The target is an HTH cro/C1-type domain-containing protein from Clostridium, possibly just one domain of it.

Target sequence: MKNNLKKLIAENNANIEEVAKETGIGRTTIYQIMNTKCVPNVEYAFRLSKYFNVLIEELFFSDEEK

Starting antibody Fv, numbered sequentially along each chain: VH: QVQLVESGGGVVKPGGSLRVSCVVSGFTISDDVMHWVRQAPGKGLEWVSSILQDSSITNYAESVKGRFTISRDNAKNSLYLQMNSLRAEDTAVYYCARQAPRSYGRPEADPWGQGTLVTVSS VL: QAVVTQPPSVSGAPGQRVIISCTGSGSNINEEALVHWYQQLPGTAPKLLIYGNDKRASGVPDRFSGSKSGTSASLAITGLQAEDEADYYCQSYQKPHVMVFGGGTKLTVL

Predicted complex (target, then binder):
């Protein structure tokens, strides 16, 4: 499963420490998601989508969706 | 028809308080991040404040932090800005603006209201 | 506070091409950053013109185009018309949901 987290962080000039603080997701987990090292659970996926104000399918997708 | 209508502007003395409102019709703001943006006479646009969909996170420009409070009432489809300890430099037209969730083909940061004028003068 | 720089004014004759630049100080407009453009006609609210660096908002003529290279974004207007006389603002993000606007560019049509 691919994701746009690294791209959204760059596009919005986000800080990983602030993302971690505001979403309650551990910094290491955010890094792993950014680098496609893990797939987050649904709750983490929703928190990230709300934080970046994107639909969840804009953030997480298969190769055919985006 | 989609409209954002700001109101509550007026003339106020330095140190005073004023509350401006934005009432939205034609769509429901509950899924949107909402913003206040101001424009002093003859000047450019200055972002003031934002509030996430469920009010869980609010953000403020440094120039207004501690004096202004953004809030929303999703049931009334309304956005508010409480302005305290007003200064001459707060004189501006105040716009509310919608930031809908990003999706395929949908633009970000559109639409805007027509603004309400706040004048701070002694 | 992040700074986004635009020329204060540009001018062109009808039919000409003009370019309005938008440059971030430091890292606030990087290769991945999205830049949006707004048109403000005299006495009116701002209107979204270009979003996501290069996408035209609904109803915007194709003579308006956006581009971005590195830390600099550009709005190009070709076939300049009298009704294009307005103020133009670029916008990016200082951080999520915290906007930063350029100082604005007054376009004069000669």
């Amino acid at each position: 499963m691919k994701n746009n987290l690294k791209k959204l962080i760059a596009e919005n000039n986000a800080n990983i420490e602030e993302v971690a603080k505001e979403t309650g997701i551990g910094r290491t987990t955010i890094y792993q998601i950014m680098n496609t090292k893990c797939v987050p659970n649904v709750e983490y996926a929703f928190r990230l989508s709300k934080y970046f104000n994107v639909l969840i399918e804009e953030l997480f997708f298969s190769d055919e969706e985006k | 028809q989609v409209q954002l209508v700001e109101s509550g502007g007026g003339v106020v003395k330095p140190g005073g308080s004023l509350r401006v409102s934005c009432v939205v019709s034609g769509f429901t703001i509950s899924d949107d991040v909402m913003h206040w943006v101001r424009q002093a006479p003859g000047k450019g646009l200055e972002w003031v404040s934002s509030i996430l969909q469920d009010s869980s996170i609010t953000n403020y420009a440094e120039s207004v932090k501690g004096r202004f409070t953004i809030s929303r009432d999703n049931a009334k489809n309304s956005l508010y800005l409480q302005m305290n300890s007003l200064r001459a430099e707060d004189t501006a037209v105040y716009y509310c603006a919608r930031q809908a969730p990003r999706s395929y083909g949908r633009p970000e940061a559109d639409p805007w209201g027509q603004g309400t004028l706040v004048t701070v003068s002694s | 506070q992040a700074v986004v720089t635009q020329p204060p004014s540009v001018s062109g004759a009808p039919g000409q091409r003009v370019i309005i630049s938008c440059t971030g100080s430091g890292s606030n407009i990087n290769e991945e950053a999205l830049v949006h453009w707004y048109q403000q006609l005299p006495g009116t609210a701002p209107k979204l013109l270009i979003y996501g660096n290069d996408k035209r908002a609904s109803g915007v003529p194709d003579r308006f185009s956006g581009s971005k290279s590195g830390t600099s974004a550009s709005l190009a207007i070709t076939g300049l018309q009298a009704e294009d006389e307005a103020d133009y603002y670029c916008q990016s993000y200082q951080k999520p949901h915290v906007m930063v606007f350029g100082g604005g560019t007054k376009l004069t049509v000669l």

Every structure and outcome here is computed, and nothing is measured in a lab.

Round 1. Light-chain S27, in CDR-L1, only grazes target N13. What does S27P do?

Prediction: The swap is neutral, so the starting design stays. P27 makes a backbone hydrogen bond to N13 and heavy-chain P101 settles against target L55, but these extra contacts bring no evident gain.

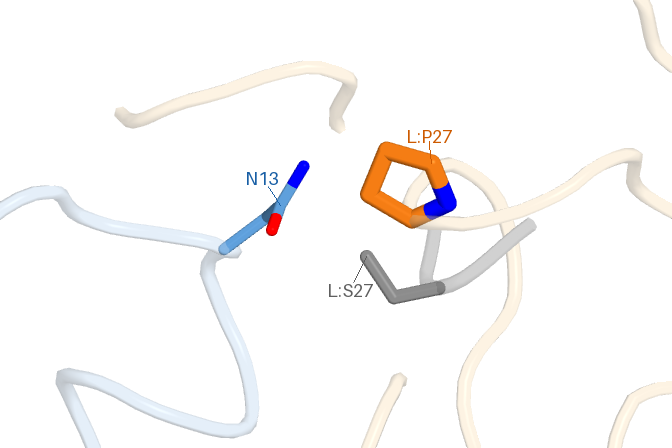
Light-chain S27P beside target N13, with the old side chain gray, the new one orange and target residues blue. These views use one predicted model apiece and draw its polar contacts as dashes; the text follows the consensus of the predictions, so the two can differ.

Round 2. Light-chain P96, in CDR-L3, rests against target N12, A14 and Y51. How does P96T fare?

Prediction: The variant binds worse and is dropped, with no reliable placement on the target. Threonine is more polar and frees the backbone, so it may sacrifice both fit and loop shape.

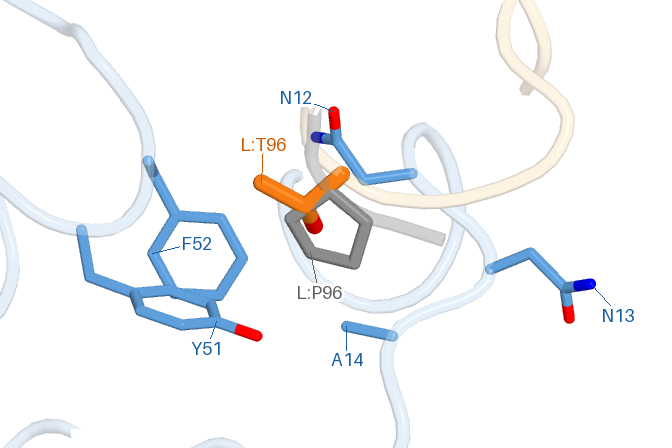
Light-chain P96T with target N12, N13, A14, Y51 and F52.

Round 3. Light-chain E32, in CDR-L1, lies against target A10. What follows from E32Y?

Prediction: Binding is diminished, and E32 stays. The model cannot settle on a pose, so the cause is uncertain. The aromatic ring may be too bulky here, or the lost negative charge may matter.

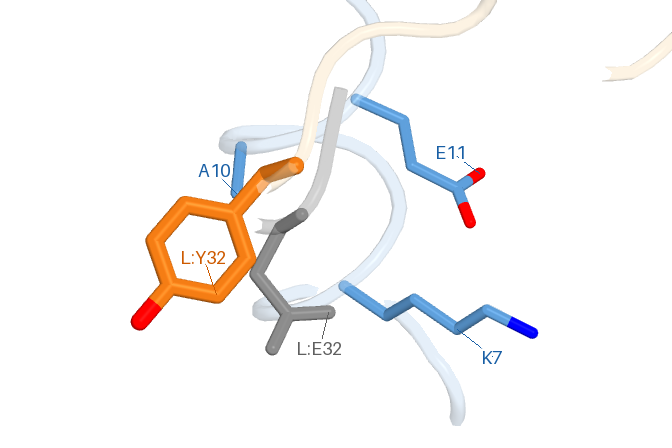
Light-chain E32Y with target K7, A10 and E11.

Round 4. Light-chain Q94, in CDR-L3, has a backbone hydrogen bond to target N13. What is the effect of Q94G?

Prediction: This variant is less likely to bind, by the model, and is set aside. Its position on the target is uncertain. Glycine can still form backbone bonds, but its flexibility may loosen the loop that presents them.

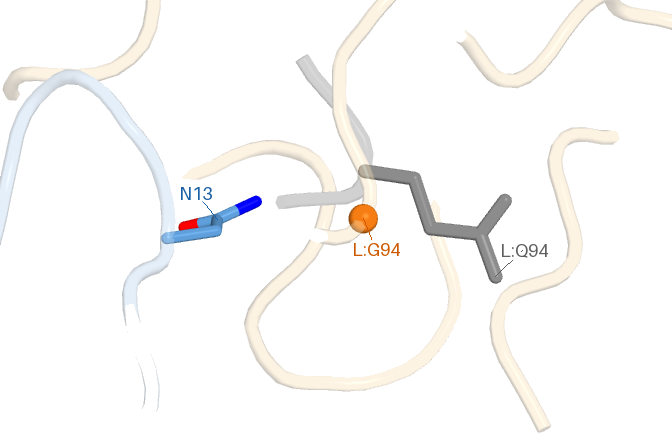
Light-chain Q94G beside target N13.

Round 5. Heavy-chain Q53, in CDR-H2, hydrogen-bonds to target N53. What happens with Q53P?

Prediction: The swap is beneficial and gives the best design so far. P53 packs against N53 in place of the hydrogen bond, and light-chain P96 now also reaches target F52. A compact ring that steadies the loop may be worth more than the polar contact.

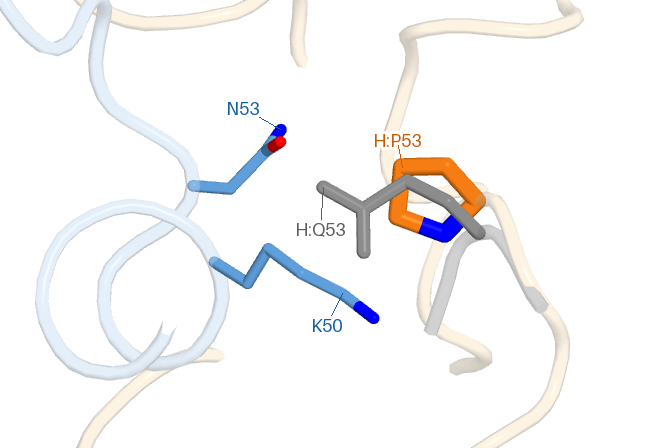
Heavy-chain Q53P with target K50 and N53.

Round 6. Light-chain K95, in CDR-L3, forms a salt bridge with target E18. How does K95Q compare with the best design so far?

Prediction: Modelled affinity is far lower, and K95 stays. No dependable pose emerges. Glutamine is polar but uncharged, which suggests that the charge pairing with E18 is important.

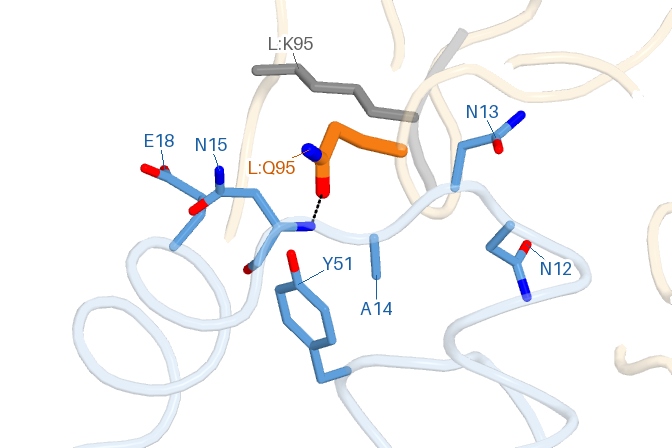
Light-chain K95Q with target N12, N13, A14, N15, E18 and Y51.

Round 7. Heavy-chain R102, in CDR-H3, forms a salt bridge with target E11 and leans on V54. What does R102T change?

Prediction: Expected binding is about the same, and the swap is not kept. T102 only brushes V54, and light-chain P96 loses target F52. However, E11 gains a hydrogen bond from heavy-chain S103 and a backbone-to-backbone bond with light-chain L34, which may offset the missing salt bridge.

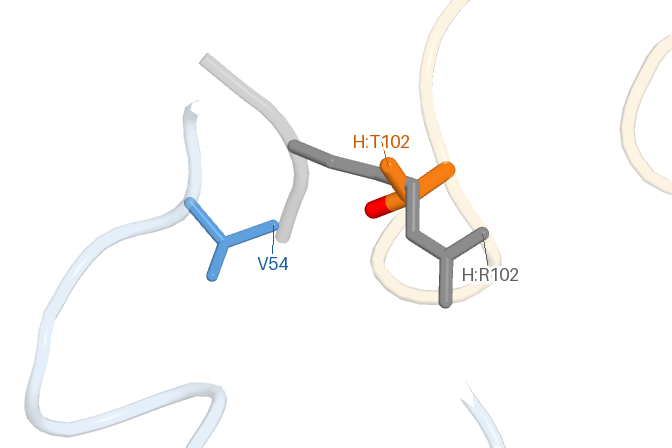
Heavy-chain R102T near target V54, with the old binder laid onto the new pose.

Round 8. Heavy-chain P101, in CDR-H3, makes only glancing contact with target N53. What comes of P101R?

Prediction: Binding gets a large boost in the model, making this the best design so far. R101 lies along target N53, V54 and L55. Its long side chain probably covers a stretch of loop that proline cannot span.

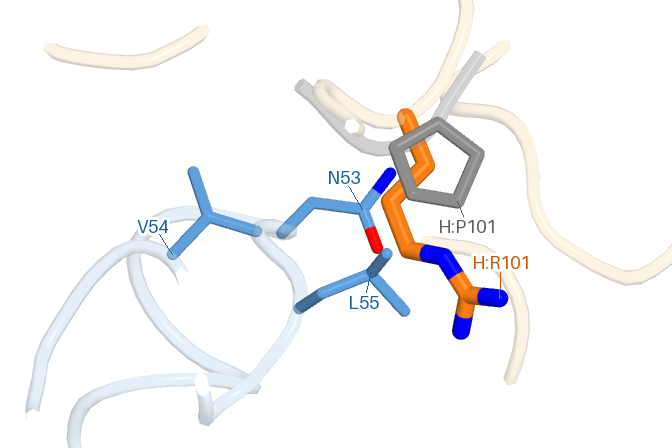
Heavy-chain P101R with target N53, V54 and L55.

Round 9. Heavy-chain R101 now packs against target N53, V54 and L55. What about R101V?

Prediction: The design binds worse, so arginine remains. V101 keeps no consistent contact with the target, although light-chain L34 gains a backbone-to-backbone bond with target E11. Valine is hydrophobic but seems too short to reach this patch.

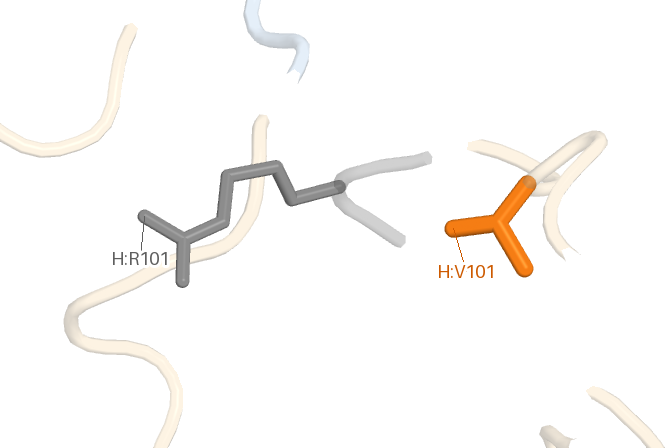
Heavy-chain R101V, with the old binder laid onto the new pose and no target residue near enough to draw.

Round 10. Light-chain P96 touches target N12, A14, Y51 and F52. How does P96F turn out?

Prediction: The swap is strongly deleterious and is discarded. F96 still meets N12, Y51 and F52 and adds a backbone-to-backbone bond with N12. Light-chain Y93 gains packing on target N12, and light-chain K95 a backbone bond with N13. Yet position 96 no longer touches A14, and light-chain H97 loses F52. The large ring may distort a fit that depends on proline, despite the added contacts.

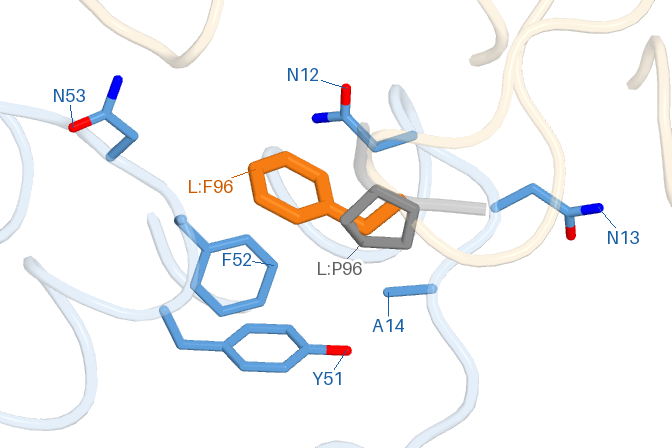
Light-chain P96F with target N12, N13, A14, Y51, F52 and N53.

Round 11. Light-chain P96 sits against the same four target residues. What does P96E do?

Prediction: The variant is much less likely to bind, by the model, and proline stays. The complex has no trustworthy pose. A charge probably suits this partly aromatic patch poorly, and the losses with threonine, phenylalanine and glutamate together point to a need for proline's compact, rigid ring.

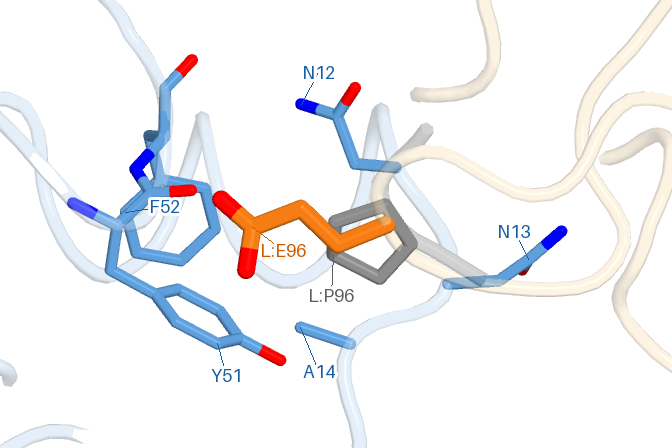
Light-chain P96E with target N12, N13, A14, Y51 and F52, the variant laid onto the earlier design's pose.

Round 12. Light-chain A33, in CDR-L1, is in faint contact with target A10 and E11. What results from A33V?

Prediction: Computed affinity is higher, and this becomes the best design so far. V33 packs against target N13, while neighboring light-chain L34 gains a backbone-to-backbone bond with E11. The modest extra bulk likely fills a gap. That L34 bond also appears in rounds 7 and 9 without a gain, so it is unlikely to be the whole explanation.

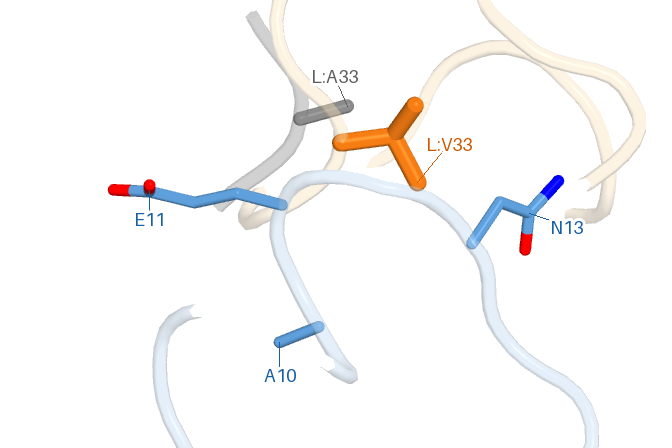
Light-chain A33V with target A10, E11 and N13.

Round 13. Heavy-chain D31, in CDR-H1, makes a backbone hydrogen bond to target N53. How does D31E fare?

Prediction: The effect is neutral, and D31 is retained. E31 makes the same bond, as one might expect when the contact uses the backbone and the charge is unchanged.

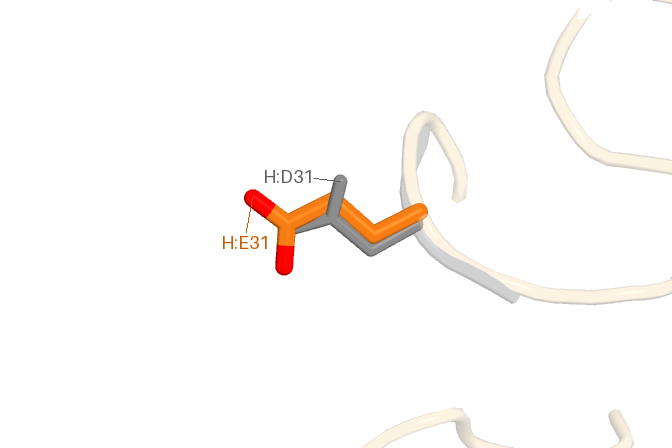
Heavy-chain D31E, with no target residue near enough to draw.

Round 14. Heavy-chain R101 lies along target N53, V54 and L55. What is the effect of R101K?

Prediction: Modelled binding is essentially unchanged, so arginine stays. K101 touches the same three residues. A long, positively charged side chain seems sufficient, though these variants do not separate length from charge.

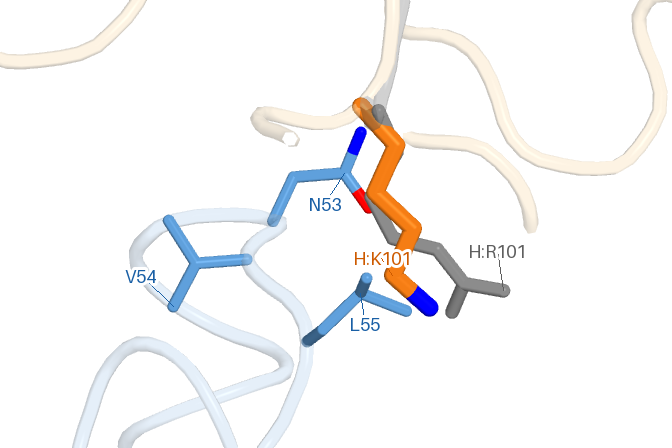
Heavy-chain R101K with target N53, V54 and L55.

Round 15. Heavy-chain P53 rests on target N53. What happens with P53I?

Prediction: The design binds far worse, and the swap is dropped. I53 packs on target K50 instead. Heavy-chain D31 loses its bond to N53, and light-chain P96 loses target F52. New heavy-chain contacts do not compensate: L52 meets target Y51, Q99 makes a backbone bond to N53, and R101 bonds to the backbone of V54. Since proline outperforms both glutamine and isoleucine, its shape probably matters more than hydrophobicity.

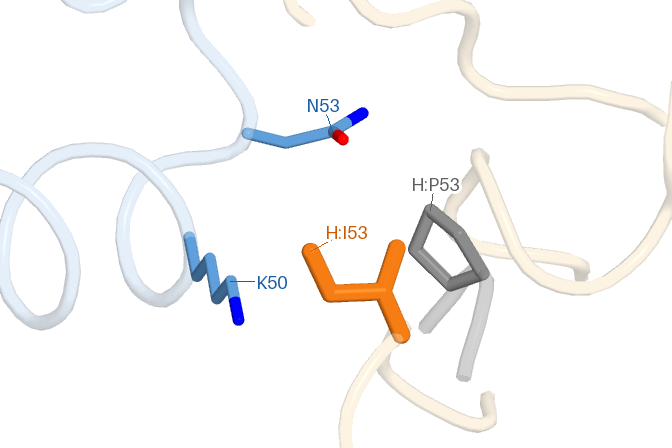
Heavy-chain P53I with target K50 and N53.

The best design overall carries heavy-chain Q53P/P101R and light-chain A33V. It is predicted to bind far better than the start, with a confidently modelled interface.

Final sequence: VH: QVQLVESGGGVVKPGGSLRVSCVVSGFTISDDVMHWVRQAPGKGLEWVSSILPDSSITNYAESVKGRFTISRDNAKNSLYLQMNSLRAEDTAVYYCARQARRSYGRPEADPWGQGTLVTVSS VL: QAVVTQPPSVSGAPGQRVIISCTGSGSNINEEVLVHWYQQLPGTAPKLLIYGNDKRASGVPDRFSGSKSGTSASLAITGLQAEDEADYYCQSYQKPHVMVFGGGTKLTVL

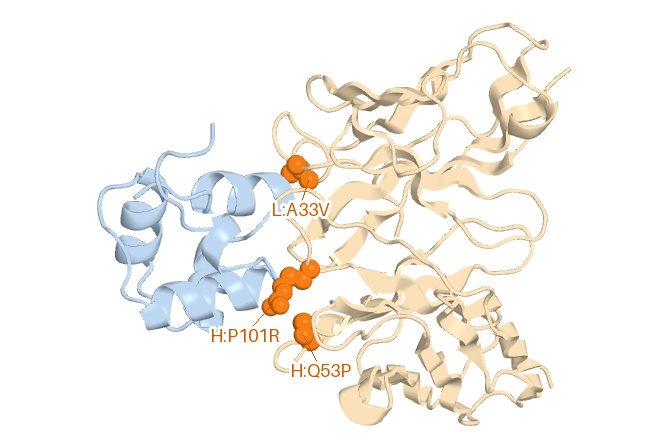
The whole final complex, with the target pale blue, the binder pale orange and the changed side chains as orange spheres.

What does this target want from a binder? The predictions favor covering two neighboring patches. Around target N53 to L55, they favor proline at heavy-chain 53 and a long arginine or lysine at heavy-chain 101. Heavy-chain D31 and V33 also meet N53, and heavy-chain D54 pairs with target K50, though V33 and D54 are untested.

Around target A10 to E18 and the aromatic Y51 and F52, the predictions favor light-chain P96 for close packing, K95 for its charge, Q94 and E32 as they are, and valine over alanine at light-chain 33. There is some latitude at light-chain 27 and heavy-chain 31 and 102.

The predictions argue against replacing the proline at heavy-chain 53 or light-chain 96, or using a short side chain at heavy-chain 101. In the light chain, they also disfavor neutralizing K95, glycine at 94 and tyrosine at 32. Extra contacts alone do not ensure better predicted binding.